# Side-chain swaps in a nanobody against an SCP2 sterol-binding domain-containing protein

The target was an SCP2 sterol-binding domain-containing protein from Actinomycetes.

Target sequence: MASDTQKPKFGTVEVYELLANILNADPKWRDLAKPISYTMVYAYTAPIDKRFLLKFHQGEVVEVRDLLPGEEATADFVISGAPMVWRDLIQQKLSPTVAMASGKVKIKGSQAALLRHMKRFNYLISQLCSMDLEFS

Starting nanobody, numbered sequentially: EVQLQESGGGLVQAGGSLRLSCAASGSTSSIVQHGWYRQAPGKQREVVAVIFSNGLILYVDSVKGRFTISRDNAKNTVYLQMNSLKPEDTAVYYCNVILDSPFDLEEWGKGTLVTVSS

Co-folded model of the target and the binder:
């Protein structure tokens, strides 16, 4: 079935490219995210060892990148965790708040900006959850 | 279930201090985050400070250096010490908790009014 081969694979940049399209077309997100212009990095530790960059300008995702190993990137936030932790977040088996409280997710960046972003991050995770991802 | 009771609000002159308390009761072992939020007239409720169960503390820029969030685990009570208060700090202050669940279940207090006069 052609539709079965179109699932973006967990741990790839295609997930974040699709997310960007969804967020940019979502009026609720655009209203919620209007005041934000910053760069986020989503870091997956071993064995995936990937860093995905999303750049926001006034709520719109204007750049999505699969960062090269060792590539320097300026980001306002880096959110890092093991692939299993990211999978649990996306599958809503683990909340972002619980992940932070347990140390399963580490966040590097401005504390004030992070605190204001948490509601938007929760929204973003909920959109990832709604996507039909391949986890194999 | 968790019940929250705020106290310590009131009227204070600019430059003054207040200490808010939020006592939690019920199933408090499930709490992973305590927070203070505020809502000024005509504005949306906004986060002020949070403290995670692992001790991580975050503040918004407008209160950093003036406000201190702290927790007494034995009393299941979280405090917000507010120093160098400004008229723009005038708001109803709400305590909340986030419970250990996949969906960040929240419980809220009823709020306490803080009025800062110039």
């Amino acid at each position: 079935m052609a539709s079965d081969t179109q699932k973006p694979k967990f741990g790839t940049v295609e997930v974040y490219e699709l997310l960007a399209n969804i967020l940019n077309a979502d009026p609720k997100w655009r209203d919620l995210a209007k005041p934000i212009s910053y760069t986020m990095v989503y870091a997956y530790t071993a064995p995936i060892d990937k860093r995905f960059l999303l750049k926001f300008h006034q709520g719109e995702v204007v750049e999505v990148r699969d960062l090269l190993p060792g590539e320097e990137a300026t980001a306002d936030f880096v959110i890092s965790g093991a692939p299993m932790v990211w999978r649990d977040l996306i599958q809503q088996k683990l909340s972002p708040t619980v992940a932070m409280a347990s140390g399963k997710v580490k966040i590097k960046g401005s504390q004030a900006a992070l605190l204001r972003h948490m509601k938007r991050f929760n929204y973003l995770i909920s959109q990832l959850c709604s996507m039909d991802l391949e986890f194999s | 279930e968790v019940q929250l009771q705020e106290s310590g609000g009131g009227l204070v002159q600019a430059g003054g201090s207040l200490r808010l308390s939020c006592a939690a009761s019920g199933s408090t072992s499930s709490i992973v985050q305590h927070g203070w939020y505020r809502q000024a007239p005509g504005k949306q409720r906004e986060v002020v400070a949070v403290i995670f169960s692992n001790g991580l503390i975050l503040y918004v820029d407008s209160v950093k250096g003036r406000f201190t969030i702290s927790r007494d685990n034995a009393k299941n009570t979280v405090y917000l010490q507010m120093n160098s208060l400004k008229p723009e700090d005038t708001a109803v202050y709400y305590c909340n908790v986030i419970l250990d669940s996949p969906f960040d279940l929240e419980e809220w207090g009823k709020g306490t009014l803080v009025t800062v006069s110039s």

All structures and binding changes described here were predicted by computer, not measured in the laboratory.

## Gln33Asn

The Gln33Asn swap in CDR1 was predicted to be very harmful relative to the starting design. Gln33 had rested against target Thr97, whereas the mutant could not be placed reliably on the target. Asparagine keeps the amide but is one methylene shorter, so reach may have mattered here.

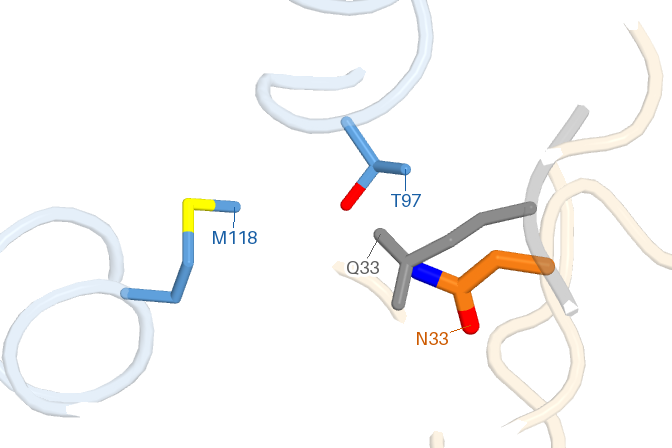
Gln33Asn near target Thr97 and Met118, with the old side chain in gray, the new one in orange and target residues in blue. Dashes in these pictures mark polar contacts in a single prediction; the text counts only contacts that most of the models share.

## Phe52Tyr

Computed binding went up with Phe52Tyr in CDR2, and this mutant replaced the starting design as the incumbent. Both rings lay against target Thr97, Met100 and Ala101, and the added hydroxyl made no evident hydrogen bond. Elsewhere, binder Asp61 gained a salt bridge to target Arg116, so the benefit may have been indirect.

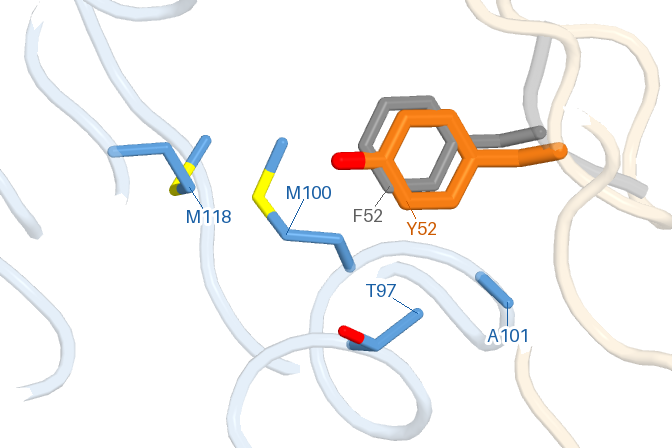
Phe52Tyr with target Thr97, Met100, Ala101 and Met118.

## Tyr52Asp

Tyr52Asp made the nanobody far less likely to bind, by the model. Tyrosine had covered target Thr97, Met100 and Ala101, and no dependable binding mode emerged with aspartate. A short, charged side chain was probably a poor substitute for a ring on this largely nonpolar helical surface.

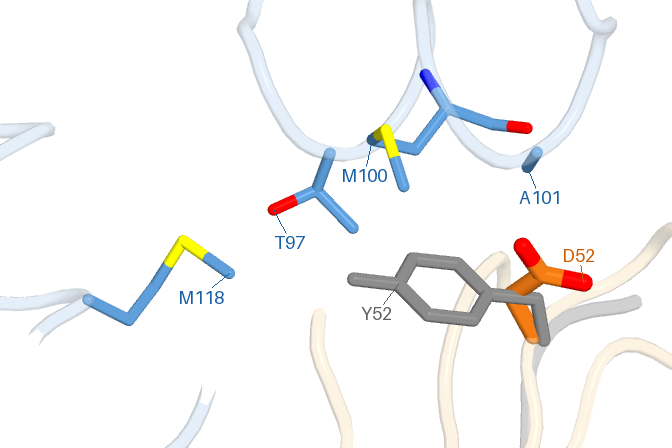
Tyr52Asp overlaid on the incumbent's pose, with target Thr97, Met100, Ala101 and Met118.

## Leu58Met + Phe103Lys

Together, Leu58Met in CDR2 and Phe103Lys in CDR3 were expected to enhance affinity greatly, and both joined Tyr52 in the incumbent. Leu58 had touched target Gln111 and Leu115; the longer, more flexible methionine also reached target Leu114. Phe103 had leaned on target Gln92, whereas lysine only grazed that residue and target Ser95. A closer fit to the helix or a more polar neighbor for the target loop could have helped, but neither swap was tested alone.

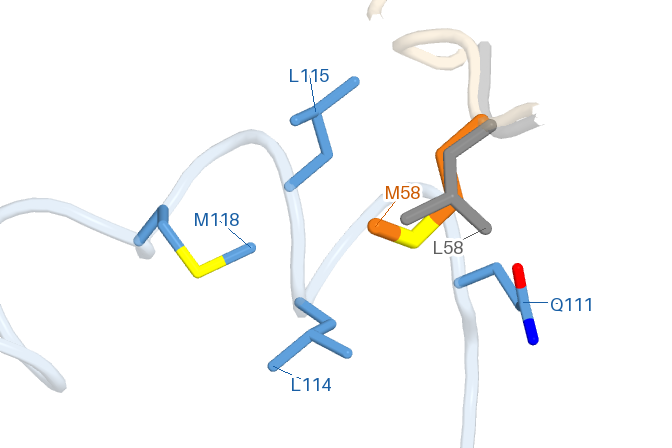
Leu58Met with target Gln111, Leu114, Leu115 and Met118.

## Ser101Gly

With Ser101Gly in CDR3, computed binding fell sharply below that of the new incumbent. The serine's backbone hydrogen bond to target Ser95 disappeared, leaving glycine only a glancing contact with target Lys119. Binder Asp104 also stopped packing against target Ser95. Glycine could in principle make the same backbone bond, so the loss suggested a change in loop shape.

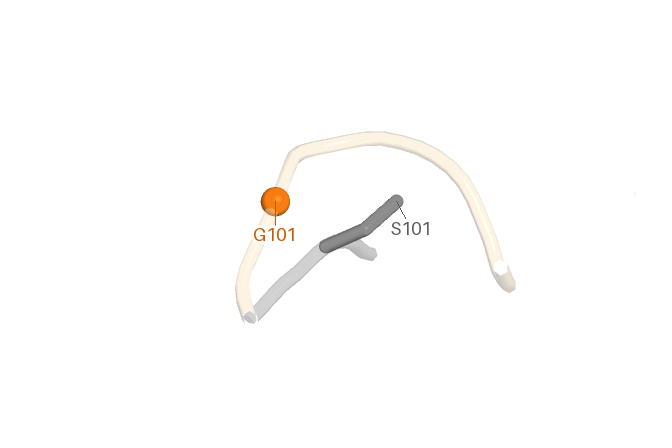
Ser101Gly, with the incumbent overlaid on the mutant's pose.

## Val32Ile

Val32Ile in CDR1 was expected to reduce affinity substantially. Either side chain sat against target Thr97 and Val98, but the mutant lost contacts elsewhere: binder Met58 with target Gln111, binder Pro102 with target Lys93, and the hydrogen bond from binder Ser101 to target Ser95. The extra carbon may have shifted the nanobody at a site with little spare room.

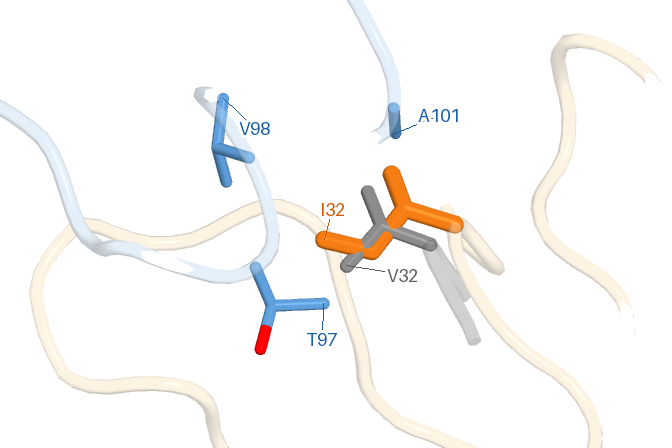
Val32Ile with target Thr97, Val98 and Ala101.

## Leu56Met + Ser101Trp

Combining Leu56Met in CDR2 with Ser101Trp in CDR3 was predicted to be strongly harmful. Methionine settled against target Met100, which leucine had only brushed. Tryptophan, however, found no lasting partner, and the backbone bond to target Ser95 was lost, along with packing by binder Pro102 and Asp104. The losses clustered in CDR3, although this mutant could not separate the two swaps.

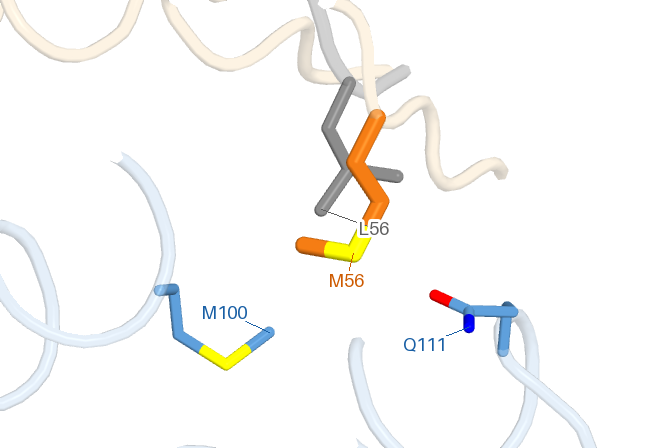
Leu56Met with target Met100 and Gln111.

## Ile98Gln

Computed binding went down with Ile98Gln in CDR3. Glutamine kept isoleucine's contact with target Thr97 and added a hydrogen bond to it, while binder Asp104 lost its packing against target Ser95. The new bond perhaps failed to repay the cost of stripping water from an amide and giving up isoleucine's shape.

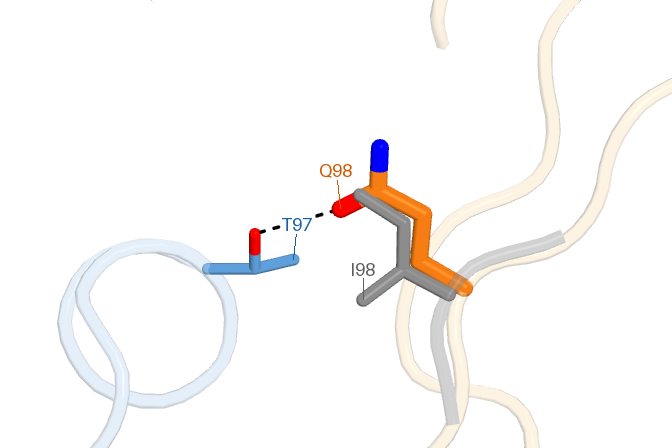
Ile98Gln beside target Thr97.

## Asn54Thr + Ser101Thr

The mutant carrying Asn54Thr in CDR2 and Ser101Thr in CDR3 was much less likely to bind, by the model. Thr54 still touched target Ala101 but lacked asparagine's hydrogen bonds to the backbone of target Met100 and Ala101. Thr101 merely skimmed target Ser95. Binder Pro102 and Asp104 found new contacts, while the salt bridge to target Arg116 was among those lost. Both swapped positions gave up hydrogen bonds, so either could have been responsible.

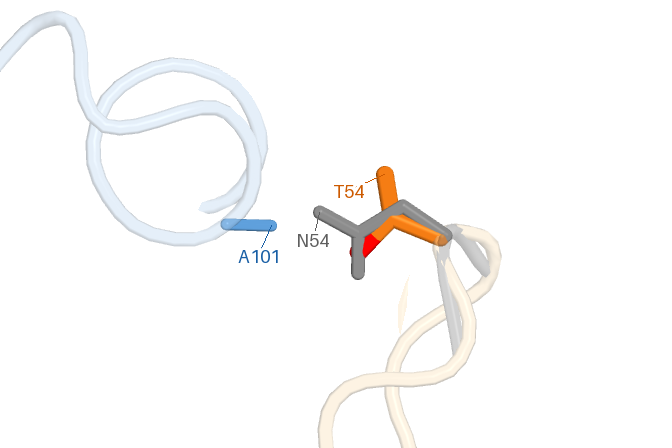
Asn54Thr near target Ala101, with the incumbent overlaid on the mutant's pose.

## Ile57Phe + Asp100Tyr

Ile57Phe in CDR2 plus Asp100Tyr in CDR3 was expected to reduce affinity severely. Ile57 had made only marginal contact with target Gln111, as had Asp100 with target Val98. With two bulky rings in their place, the model found no convincing arrangement of the complex, so the contacts could not identify a cause.

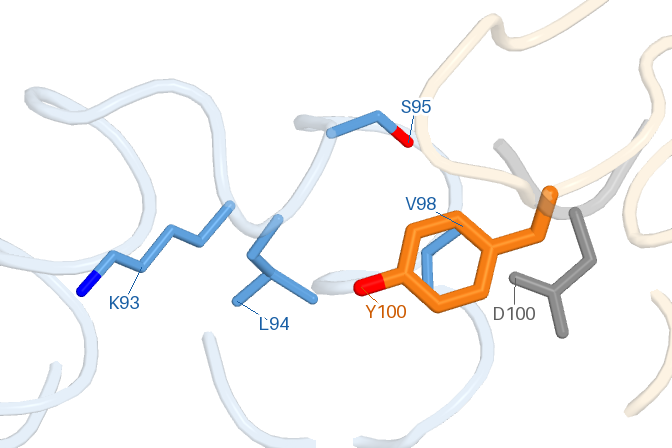
Asp100Tyr overlaid on the incumbent's pose, with target Lys93, Leu94, Ser95 and Val98.

## Asp100Asn

Asp100Asn was predicted to be harmless but offered no gain, and the incumbent was retained. Asparagine, like aspartate, lay just within reach of target Val98, although binder Asp104 lost its packing against target Ser95. The negative charge at this peripheral position appeared dispensable.

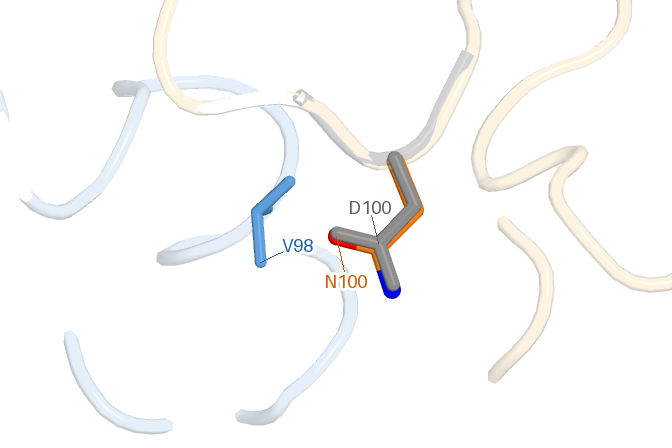
Asp100Asn beside target Val98.

## Gln33Lys + Ile57Pro

When Gln33Lys in CDR1 was paired with Ile57Pro in CDR2, computed binding dropped steeply. Gln33 had contacted target Thr97 and Ile57 had grazed target Gln111, but the mutant's placement was too uncertain to interpret. Lysine may have brought an unpaired charge into the interface, or proline may have distorted the CDR2 backbone.

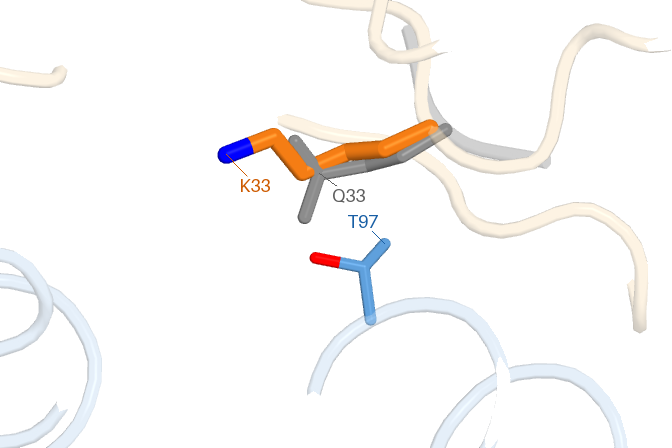
Gln33Lys overlaid on the incumbent's pose, with target Thr97.

## Ser101Trp

On its own, Ser101Trp was predicted to be very harmful. The backbone bond to target Ser95 again vanished with no stable contact to replace it, and binder Gln33 and Pro102 parted from target Thr97 and Lys93, respectively. The large indole probably did not fit the loop's bound shape. This swap was enough to account for the earlier result with Leu56Met, whose own effect remained unknown.

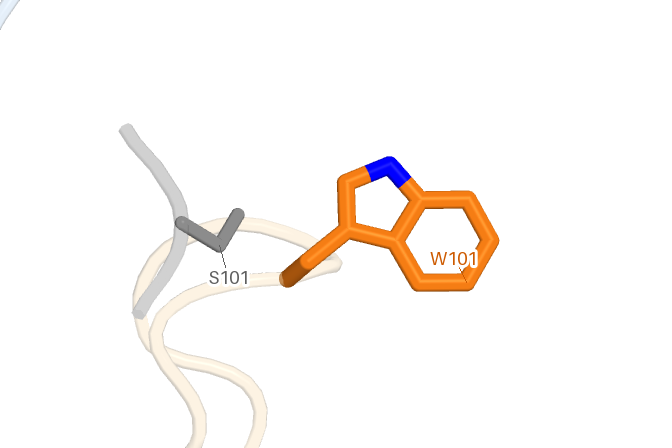
Ser101Trp in the nanobody.

## Asp104Asn

Asp104Asn in CDR3 left the nanobody less likely to bind, by the model. Both residues packed against target Ser95 and hydrogen-bonded to target Ser95 and Thr97, so the contacts did not explain the decline. One possibility was that a carboxylate accepted hydrogen bonds more strongly than a neutral amide.

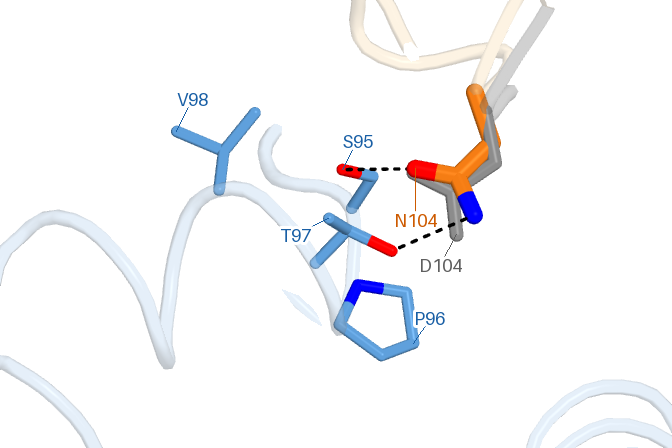
Asp104Asn with target Ser95, Pro96, Thr97 and Val98.

## Val50Ile + Asp104Pro

Val50Ile in CDR2 and Asp104Pro in CDR3 were jointly expected to reduce affinity greatly. Isoleucine preserved valine's contact with target Leu115. Proline lost the hydrogen bonds to target Ser95 and Thr97 and made no persistent contact, while binder Pro102 left target Lys93. Removing the carboxylate and constraining the loop seemed the likelier cause, though Val50Ile could have contributed.

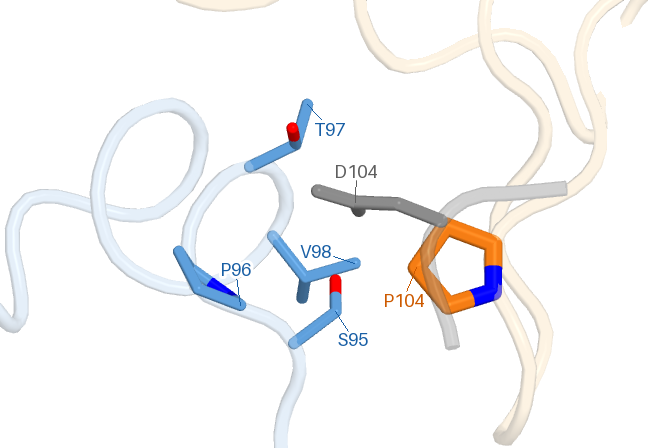
Asp104Pro with target Ser95, Pro96, Thr97 and Val98.

## Ile98Leu

Ile98Leu sent computed binding far down. Leucine still met target Thr97, but binder Gln33, Pro102 and Asp104 lost their packing against target Thr97, Lys93 and Ser95, respectively. Since leucine and glutamine both lack isoleucine's beta branch, the position appeared to depend on shape and not simply on hydrophobicity.

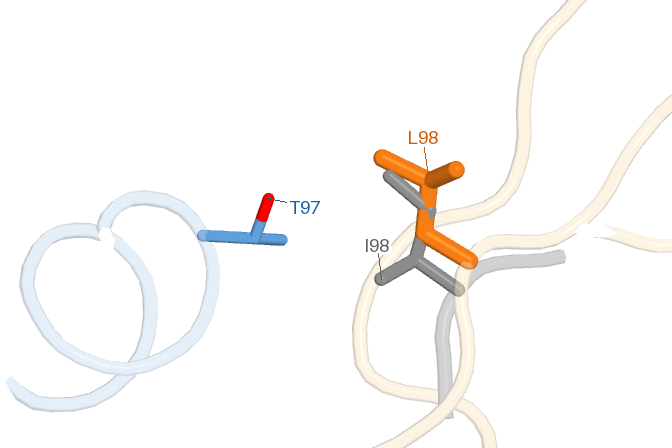
Ile98Leu beside target Thr97.

## Asn54Thr

By the model, Asn54Thr alone made binding much less likely. Threonine stayed against target Ala101 but lost the hydrogen bonds to the backbone of target Met100 and Ala101, probably because its hydroxyl could not reach as far as the amide. CDR3 contacts also rearranged, and binder Ser101 lost its bond to target Ser95. The large decline seen earlier thus did not require Ser101Thr.

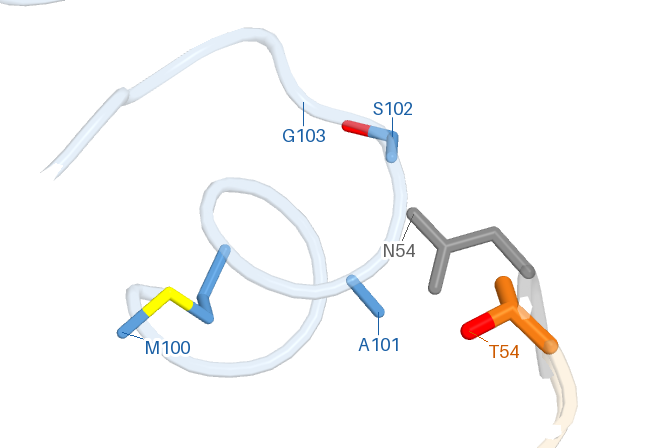
Asn54Thr with target Met100, Ala101, Ser102 and Gly103.

## Ser101Val

Ser101Val was predicted to be harmful, though less so than glycine or tryptophan there. Valine held no consistent contact, and hydrogen bonds were lost between this position and target Ser95 and between binder Asp104 and target Thr97. New packing of binder Asp100 against target Val98 and binder Lys103 against target Ser95 apparently did not compensate. Serine again seemed to support a particular loop shape.

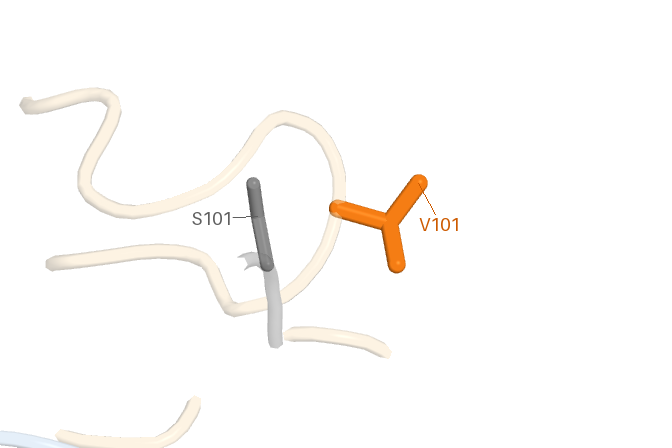
Ser101Val in the nanobody.

## Phe52Tyr + Leu58Met + Phe103Lys

The best design overall carried Phe52Tyr + Leu58Met + Phe103Lys. Its computed binding was far above that of the starting nanobody, and its interface was modelled with confidence.

Final sequence: EVQLQESGGGLVQAGGSLRLSCAASGSTSSIVQHGWYRQAPGKQREVVAVIYSNGLIMYVDSVKGRFTISRDNAKNTVYLQMNSLKPEDTAVYYCNVILDSPKDLEEWGKGTLVTVSS

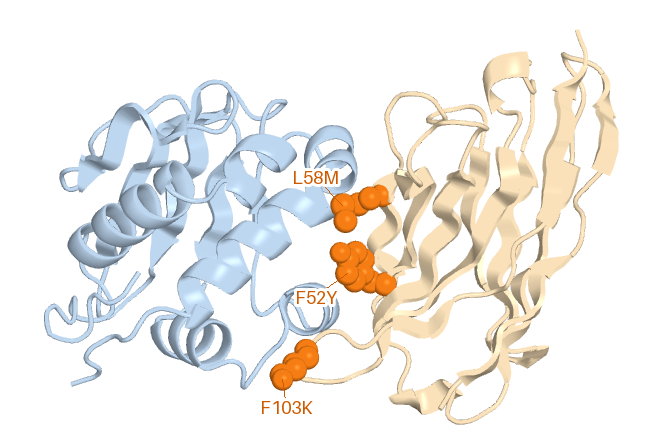
The final complex, with the target in pale blue, the nanobody in pale orange and the side chains changed by Phe52Tyr + Leu58Met + Phe103Lys as orange spheres.

The predictions favored a close fit around the target helix bearing Thr97, Val98, Met100 and Ala101. The binder supplied a small hydrophobic Val32, a long neutral Gln33, a beta-branched Ile98 and an aromatic ring at position 52, preferably tyrosine. The amide of binder Asn54 bonded to the target backbone at the end of that helix.

Around target Leu115, the favored design presented a nonpolar surface of binder Val47, Val50, Met58 and Val60, with binder Asp61 paired to target Arg116. At target Ser95 and Thr97, the predictions favored a carboxylate at binder position 104 and serine at 101, with binder Pro102 resting on target Lys93. Binder Met58 and Lys103 were supported only as a pair, and binder position 100 tolerated a neutral amide.

The predictions argued against shortening binder Gln33 or Asn54, enlarging Val32, putting aspartate at position 52, neutralizing Asp104, or replacing Ile98 or Ser101. Even conservative swaps that kept their local contacts could loosen others and sharply lower computed binding.